Designing a minibinder against TBC1 domain family member 24

This site on arthropod TBC1 domain family member 24 offers hydrophobic strands, a neighboring helix and scattered charges. A binder must cover the nonpolar surface without leaving polar groups buried and unpaired.

Target: MSLIWSWIPIRISMLQPEVIYSSNEHGVCLTAFYMAVGAYEPTILVIKAMNDEVFGAYCSTSWNARNSCDGESKRHTYFGTGETFLFTIVPDIKKYHWVGSECGSDVPHSAKLFMAADNRMINVGAGNGQGLLLDDNLLYGRTEHCDTFDNEPLCSSKDFQCKIVEVIAFK

Starting binder, a three-helix design: QELREYLLEILFIVFGDSPNPEIRRIYRKAYKKRRKTFKKSKNPEDRKRAISEFYEEVRKYLREELRR

Here is the predicted structure of the unmutated complex.
């Protein structure tokens, strides 16, 4: 029982990583994005901005989870788990894990906002700011501090243009 | 394809901090062994080889650990 839980990362690491979405090859609308990536979890979102900085997110939960309905009157319905994290690659390699990774469920609700997506945007990380936000055409994005990951902005420009957006999954 | 040149670093970020100490050790060792070659390589075939060797080494050690 506990052995199965401890082997989940091992199973993923033995699968082949594959680019399942690329803004250079697929449609640059969120409908095309969701059709390409929705069947997979986890997914790794990677962005190269026009200033050549590279950053992204490890997204724990299928993007199809965006279709959950809870009936609450929030602006965004959040999904995902604390396995989600933000990262940078260029110019520096940094990882921003969930603030609750060490203390578990003792974090405020504003620090439990992992993923959100609809027909206008995708977001990874929220809480008094949005860690990573991409628009409906995957052309423009925003990054800033958010409570969930206690991250620095992922790009030197808080508002950035995407040169390329790709998603990696494991098959 | 366009961001494949960063795949080794991405995989290290994803798996190098695994809560399982054996997975963490295996990934960190495999990454360290290959990062210099990968950084120096401008040849796409050398980069593909480095990624393949990284996965082959990790799979080999994981299979040995699972057997024990």
């Amino acid at each position: 029982m506990s052995l199965i839980w401890s082997w989940i990362p091992i199973r993923i690491s033995m699968l082949q990583p594959e680019v399942i979405y690329s803004s250079n090859e697929h449609g640059v609308c969120l409908t095309a994005f969701y059709m390409a990536v929705g069947a997979y979890e986890p997914t790794i979102l990677v962005i190269k901005a026009m200033n050549d900085e590279v950053f992204g997110a490890y997204c724990s939960t299928s993007w199809n989870a965006r279709n959950s309905c809870d009936g609450e009157s929030k602006r965004h319905t959040y999904f995902g788990t604390g396995e989600t994290f933000l990262f940078t690659i260029v110019p520096d390699i940094k990882k921003y894990h969930w603030v609750g990774s060490e203390c578990g469920s003792d974090v405020p609700h504003s620090a439990k906002l992992f993923m959100a997506a609809d027909n206008r945007m995708i977001n990874v990380g929220a809480g008094n700011g949005q860690g990573l936000l991409l628009d409906d055409n995957l052309l423009y994005g925003r990054t800033e501090h958010c409570d969930t990951f206690d991250n620095e902005p992922l790009c030197s420009s808080k508002d950035f243009q995407c040169k390329i957006v790709e998603v990696i999954a494991f098959k | 394809q366009e961001l494949r040149e960063y795949l080794l670093e991405i995989l290290f970020i994803v798996f190098g901090d695994s809560p399982n100490p054996e997975i963490r050790r295996i990934y960190r060792k495999a990454y360290k062994k290959r990062r210099k070659t990968f950084k120096k390589s401008k040849n796409p075939e050398d980069r593909k080889r480095a990624i393949s060797e990284f996965y082959e080494e990790v799979r080999k050690y994981l299979r040995e650990e699972l057997r024990r």

All structures and all effects of sequence changes here are computed, not measured. Each trial is compared with the baseline, the best design so far. Residues belong to the binder unless assigned to the target.

Trial 1. The swaps are Q1S, L7Q, L11M and D17T. Q1's backbone hydrogen-bonds to target E166, L7 grazes target I168, L11 contacts target F170, and D17 forms a salt bridge with target K95. The set is expected to enhance affinity and becomes the baseline. S1 hydrogen-bonds to target E166, Q7 sits free, M11 adds target P17, and T17 hydrogen-bonds and packs against target K95. The salt bridge appears replaceable, though no swap earns individual credit.

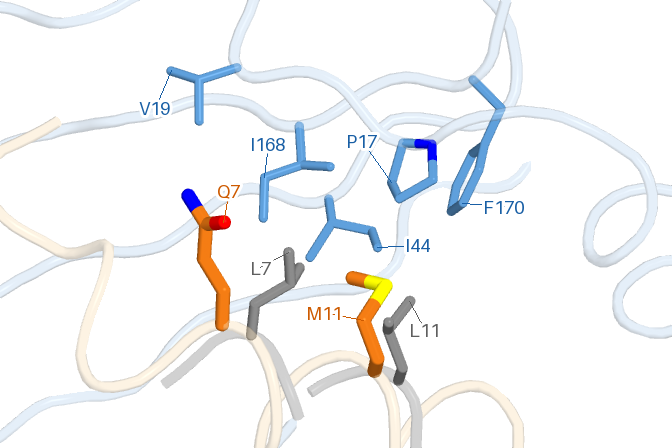
L11M and L7Q near target P17, I168 and F170, with old side chains gray, new ones orange and target residues blue. Here and below, any dashes link polar atoms that lie close in one sampled model; the text counts only contacts that most of the models share.

Trial 2. L3E, Y55L and R59S alter a leucine lying against target V46, K48, I164 and E166, and two helix 3 residues meeting target M14, L15 and P17. The variant falls far behind in the prediction, with no reliable pose. A carboxylate probably suits neither the nonpolar surface nor target E166.

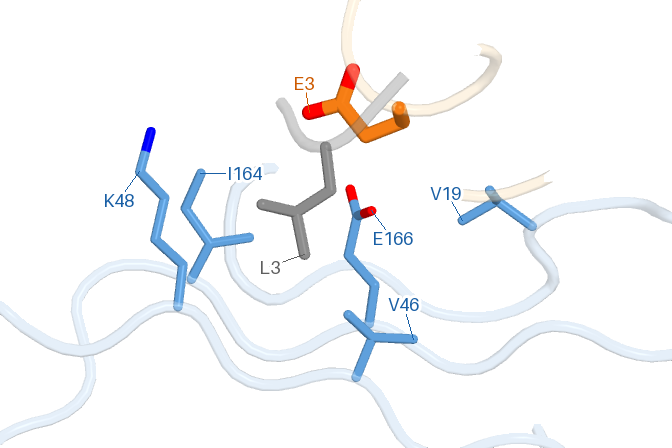
L3E beside target V46, K48, I164 and E166.

Trial 3. L3V, E5D, I10V and I13E come together. L3 contacts target V46 and I164, E5 is free, I10 covers target I44, V46, I89 and I168, and I13 meets target F87, I93 and K95. The result is computed to be strongly unfavorable, and placement becomes uncertain. Shortening two hydrophobic residues while charging a third plausibly undermines packing on the strands.

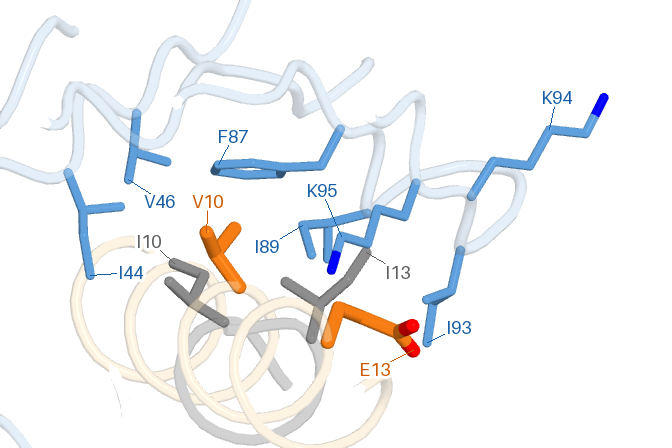
I13E and I10V near target V46, F87 and I89, overlaid on the earlier pose.

Trial 4. F15G, I23L, Y55L and R59L change contacts around the target's helix: F15 with its I12, S13 and F170, I23 with its I10, Y55 with its P17, and R59 with its M14 and L15. The combination is expected to reduce affinity. G15 and L23 lose steady contact, L55 grazes target L15, and L59 shifts to target S13. Thinner coverage is the likely cost.

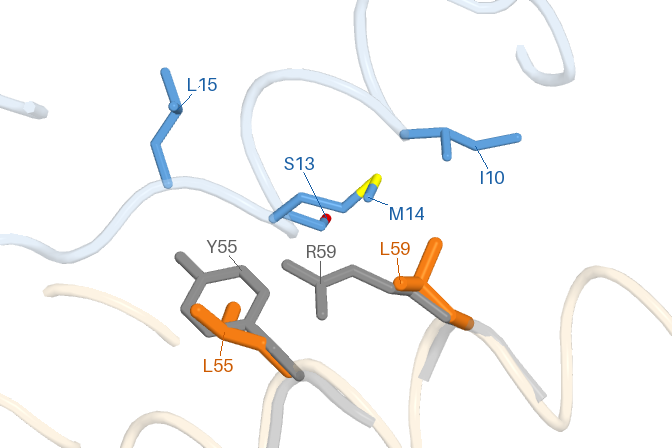
R59L and Y55L near target S13, M14 and L15, with the old binder overlaid on the new pose.

Trial 5. The swaps are S1D, E9Q, I13Y and S18A. S1 hydrogen-bonds to target E166, E9 lies on target I89 and I93, I13 contacts target F87, I93 and K95, and S18 is free. This design comes out far behind, without a dependable modelled complex. D1 may repel target E166, and tyrosine may crowd position 13.

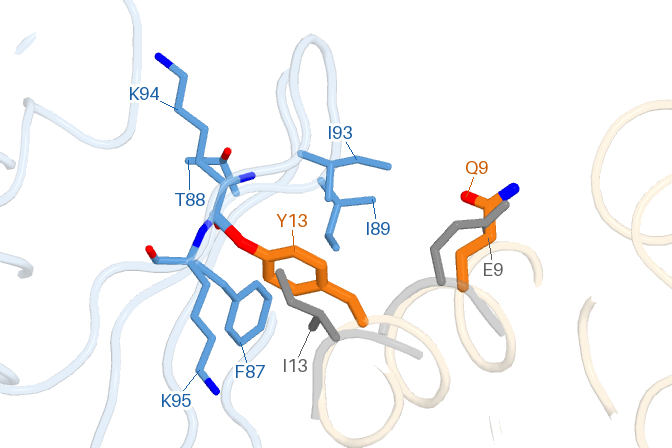
I13Y and E9Q beside target F87, I89 and I93.

Trial 6. E5K, Y55W and L62R replace a free glutamate, the tyrosine on target P17, and a leucine against target I10, S13 and M14. Predicted affinity drops sharply, and no clear pose emerges. Arginine may be costly to bury against that largely nonpolar helix face.

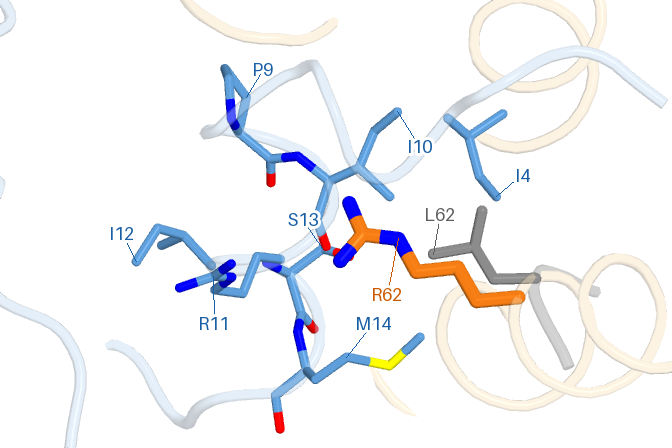
L62R near target I10, S13 and M14, overlaid on the earlier pose.

Trial 7. I13V shortens the helix 1 residue against target F87, I93 and K95, while A50I enlarges a helix 3 residue with no target contact. The pair is expected to enhance affinity greatly and becomes the baseline. V13 contacts target F87, I89 and I93, while I50 stays off the interface. Valine may seat the helix more comfortably, though I50 could contribute through the fold.

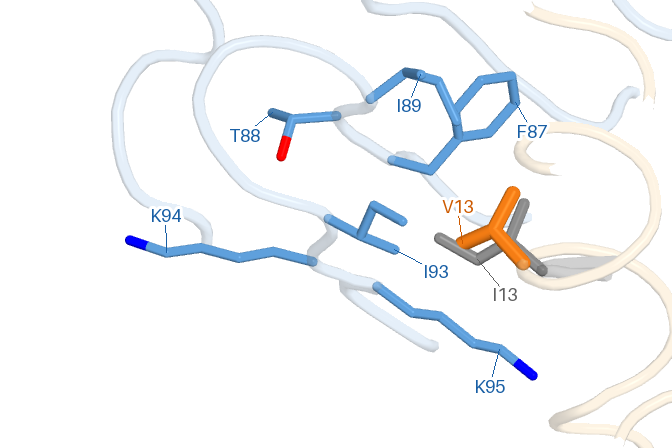
I13V among target F87, I89, I93 and K95.

Trial 8. I51L, K60R and E65L alter helix 3 residues that make no steady target contact. The variant comes out ahead in the prediction, so all three carry forward. None gains a contact, but M11 now reaches target I168 and Y27 hydrogen-bonds to target S13, while some packing elsewhere disappears. The contacts offer no clear explanation.

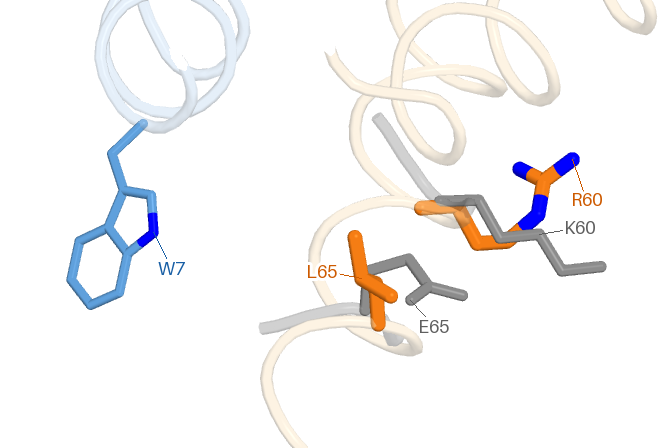
E65L and K60R with target W7.

Trial 9. Y6R and V13N both sit on helix 1. Y6 hydrogen-bonds to target K48 and covers target V54, I89 and V90, while V13 rests on target F87, I89 and I93. The pair is computed to be highly unfavorable, leaving the pose unresolved. Both put polar groups on hydrophobic surface, and R6 may also repel target K48.

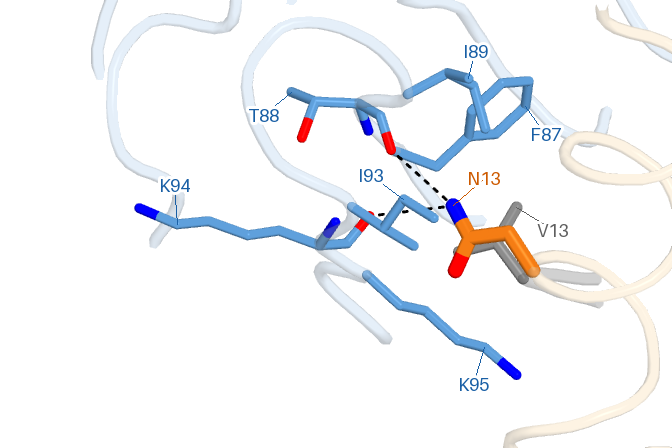
V13N beside target F87, I89 and I93.

Trial 10. The swaps are F15M, Y31T, R59F and L62F. F15 contacts target I12 and F170, Y31 grazes target I93, and R59 and L62 share target M14, with R59 also hydrogen-bonding to target Q16. A large loss of affinity is predicted, with no trustworthy pose. Two new rings may crowd the target's helix.

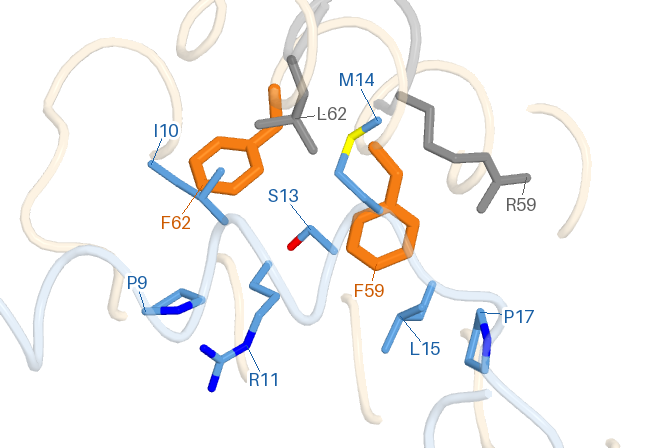
R59F and L62F near target S13 and M14, overlaid on the earlier pose.

Trial 11. R34Y in helix 2 and N43S in a loop replace residues clear of the target. The prediction is essentially unchanged, and the baseline stays. Neither new residue reaches the target, which probably explains the tolerance.

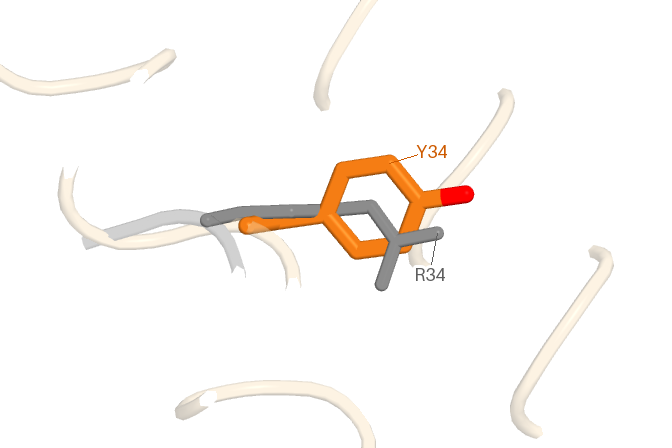
R34Y, with no target residue close enough to draw.

Trial 12. E2D, F15Y and R59Y change residues contacting, respectively, target N24, I164 and E166, target I12 and F170, and target M14 and Q16. The design lands far behind in the prediction. D2 keeps only target I164, Y15 lies on target S13 and F170, and Y59 keeps only target M14. Lost hydrogen bonds to target E166 and Q16 may contribute.

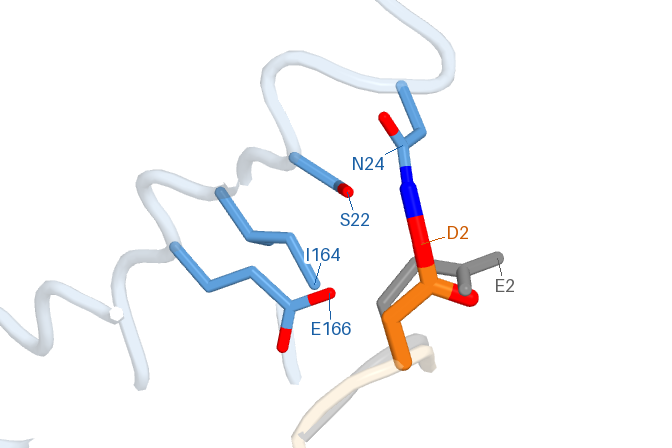
E2D near target N24, I164 and E166.

Trial 13. I23V trims the helix 2 residue on target P9 and I10, alongside R35S and E53A, both off the interface. The set is computed to be unfavorable. V23 keeps only target I10, and N20 loses its hydrogen bond to the backbone of target S6, suggesting a looser hold on the target's helix.

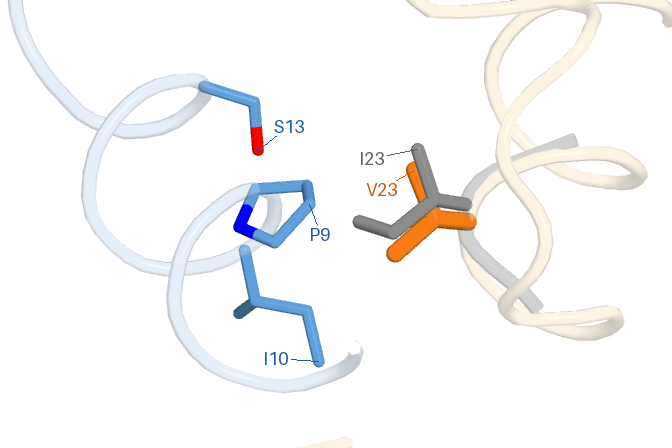
I23V beside target P9, I10 and S13.

Trial 14. Y6A and F15V remove the rings contacting target K48, V54, I89 and V90, and target I12 and F170, respectively. Together they are expected to reduce affinity severely. A6 only brushes target I89, and V15 target P9 and S13. Small side chains apparently cannot span these patches.

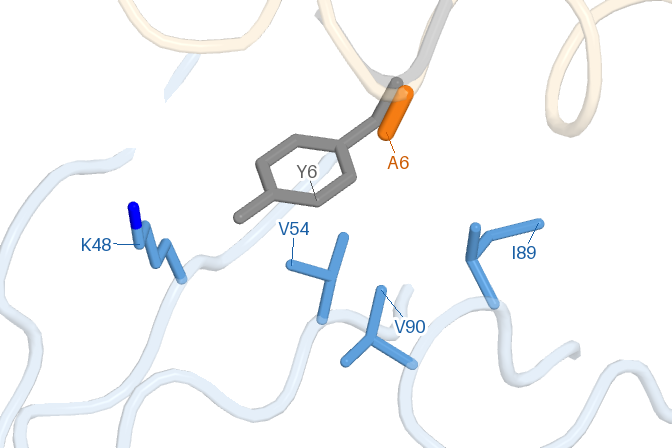
Y6A near target K48, V54, I89 and V90.

Trial 15. The swaps are S1G, L3V and F15L. S1 meets target V19 and E166, L3 target V46, K48, I164 and E166, and F15 target I12 and F170. The computed result is strongly unfavorable. G1 and L15 make only glancing contacts, and V3 loses target K48 and I164. The N-terminus also loses hydrogen bonds to target E166, which probably loosens it.

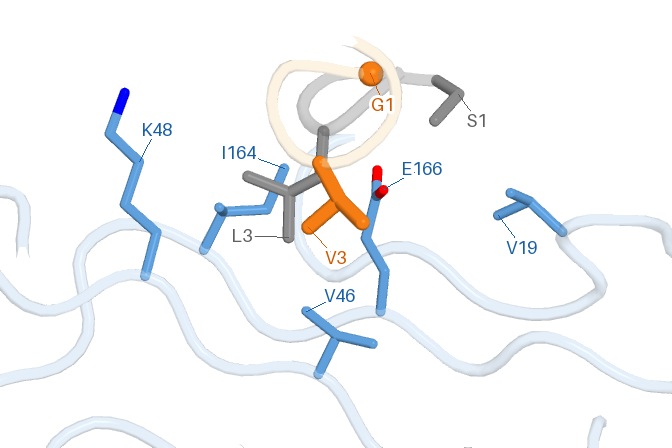
L3V and S1G beside target V19, V46 and E166.

Trial 16. S1Q, V13I and T17D restore starting residues. S1 hydrogen-bonds to target E166, V13 contacts target F87, I89 and I93, and T17 hydrogen-bonds to target K95. The reversion comes out far behind in the prediction. I13 touches more of the target, but Q1 and D17 barely meet their partners. Extra packing seemingly cannot offset the lost hydrogen bonds, or isoleucine fits less well.

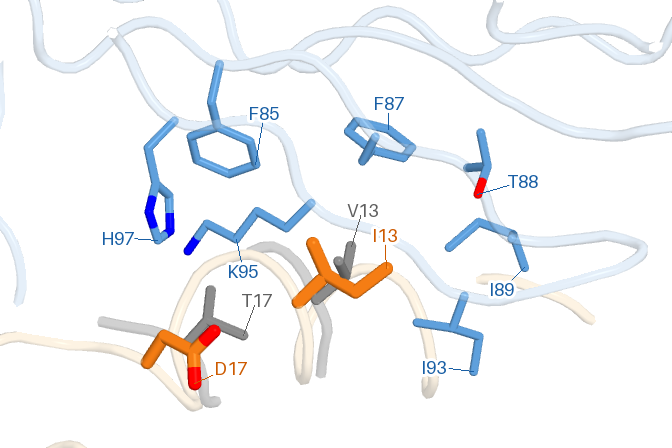
V13I and T17D near target F87, I93 and K95.

Trial 17. Y6W, I10M and V14I alter helix 1, where Y6 meets target K48, V54, I89 and V90, I10 covers target I44, V46 and I89, and V14 contacts target I44, Y58 and F85. The set is expected to reduce affinity substantially. W6 loses target K48 and V54, M10 trades target I44 for I168, and I14 keeps valine's partners. Shape appears to matter here as well as hydrophobicity.

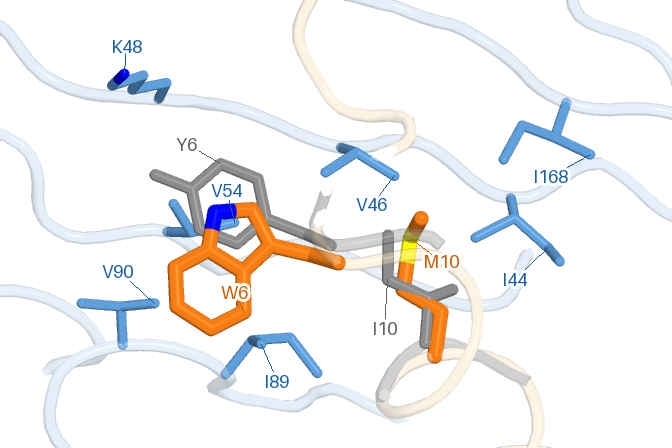
Y6W and I10M over target V46, K48, V54 and I89.

Trial 18. The swaps are E2L, V13M, F15W and R59T. E2 meets target N24, I164 and E166, V13 target F87, I89 and I93, F15 target I12 and F170, and R59 target M14 and Q16. The prediction stays about level, and the baseline stands. L2 takes over target V46 and K48 as L3 moves toward target V19. M13 reaches target F85 and K95, W15 retains phenylalanine's partners, and T59 only grazes target M14. Gains and losses may cancel.

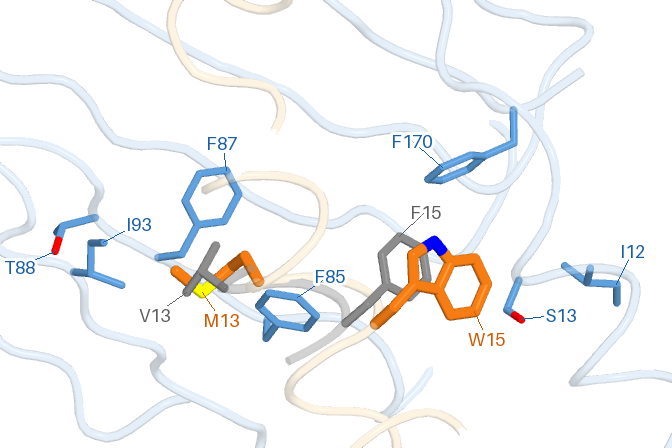
V13M and F15W near target I12, F87, I93 and F170.

The best design comes from trial 8 and carries the swaps of trials 1, 7 and 8. It is predicted to bind far better than the start, with a confidently modelled interface.

Final binder: SELREYQLEIMFVVFGTSPNPEIRRIYRKAYKKRRKTFKKSKNPEDRKRILSEFYEEVRRYLRELLRR

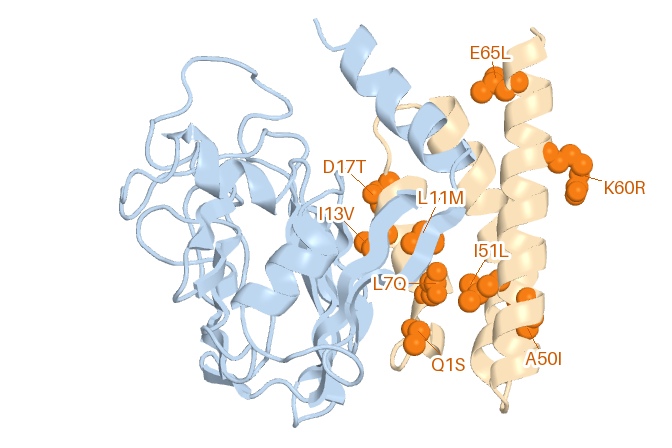
The final complex, with the target pale blue, the binder pale orange and side chains changed from the start as orange spheres.

The predictions, all from grouped swaps, favor a closely fitted hydrophobic helix 1 on the target's strands: Y6 for its ring and hydrogen bond, I10 and V14 for packing, and valine at 13, where methionine is tolerated in one combination. Position 15 appears to suit phenylalanine or tryptophan against target I12 and F170. At the edges, the predictions favor a leucine near the N-terminus over target V46, and small hydroxyl residues, S1 and T17, for target E166 and K95. I23, Y27, Y55 and L62 cover the target's helix and adjoining P17, helped by R59, which seems replaceable in at least one setting. The predictions argue against charged or strongly polar residues at 3, 13 and 62, and against shrinking or charging the aromatic at 6 or trading the ring at 15 for a smaller side chain.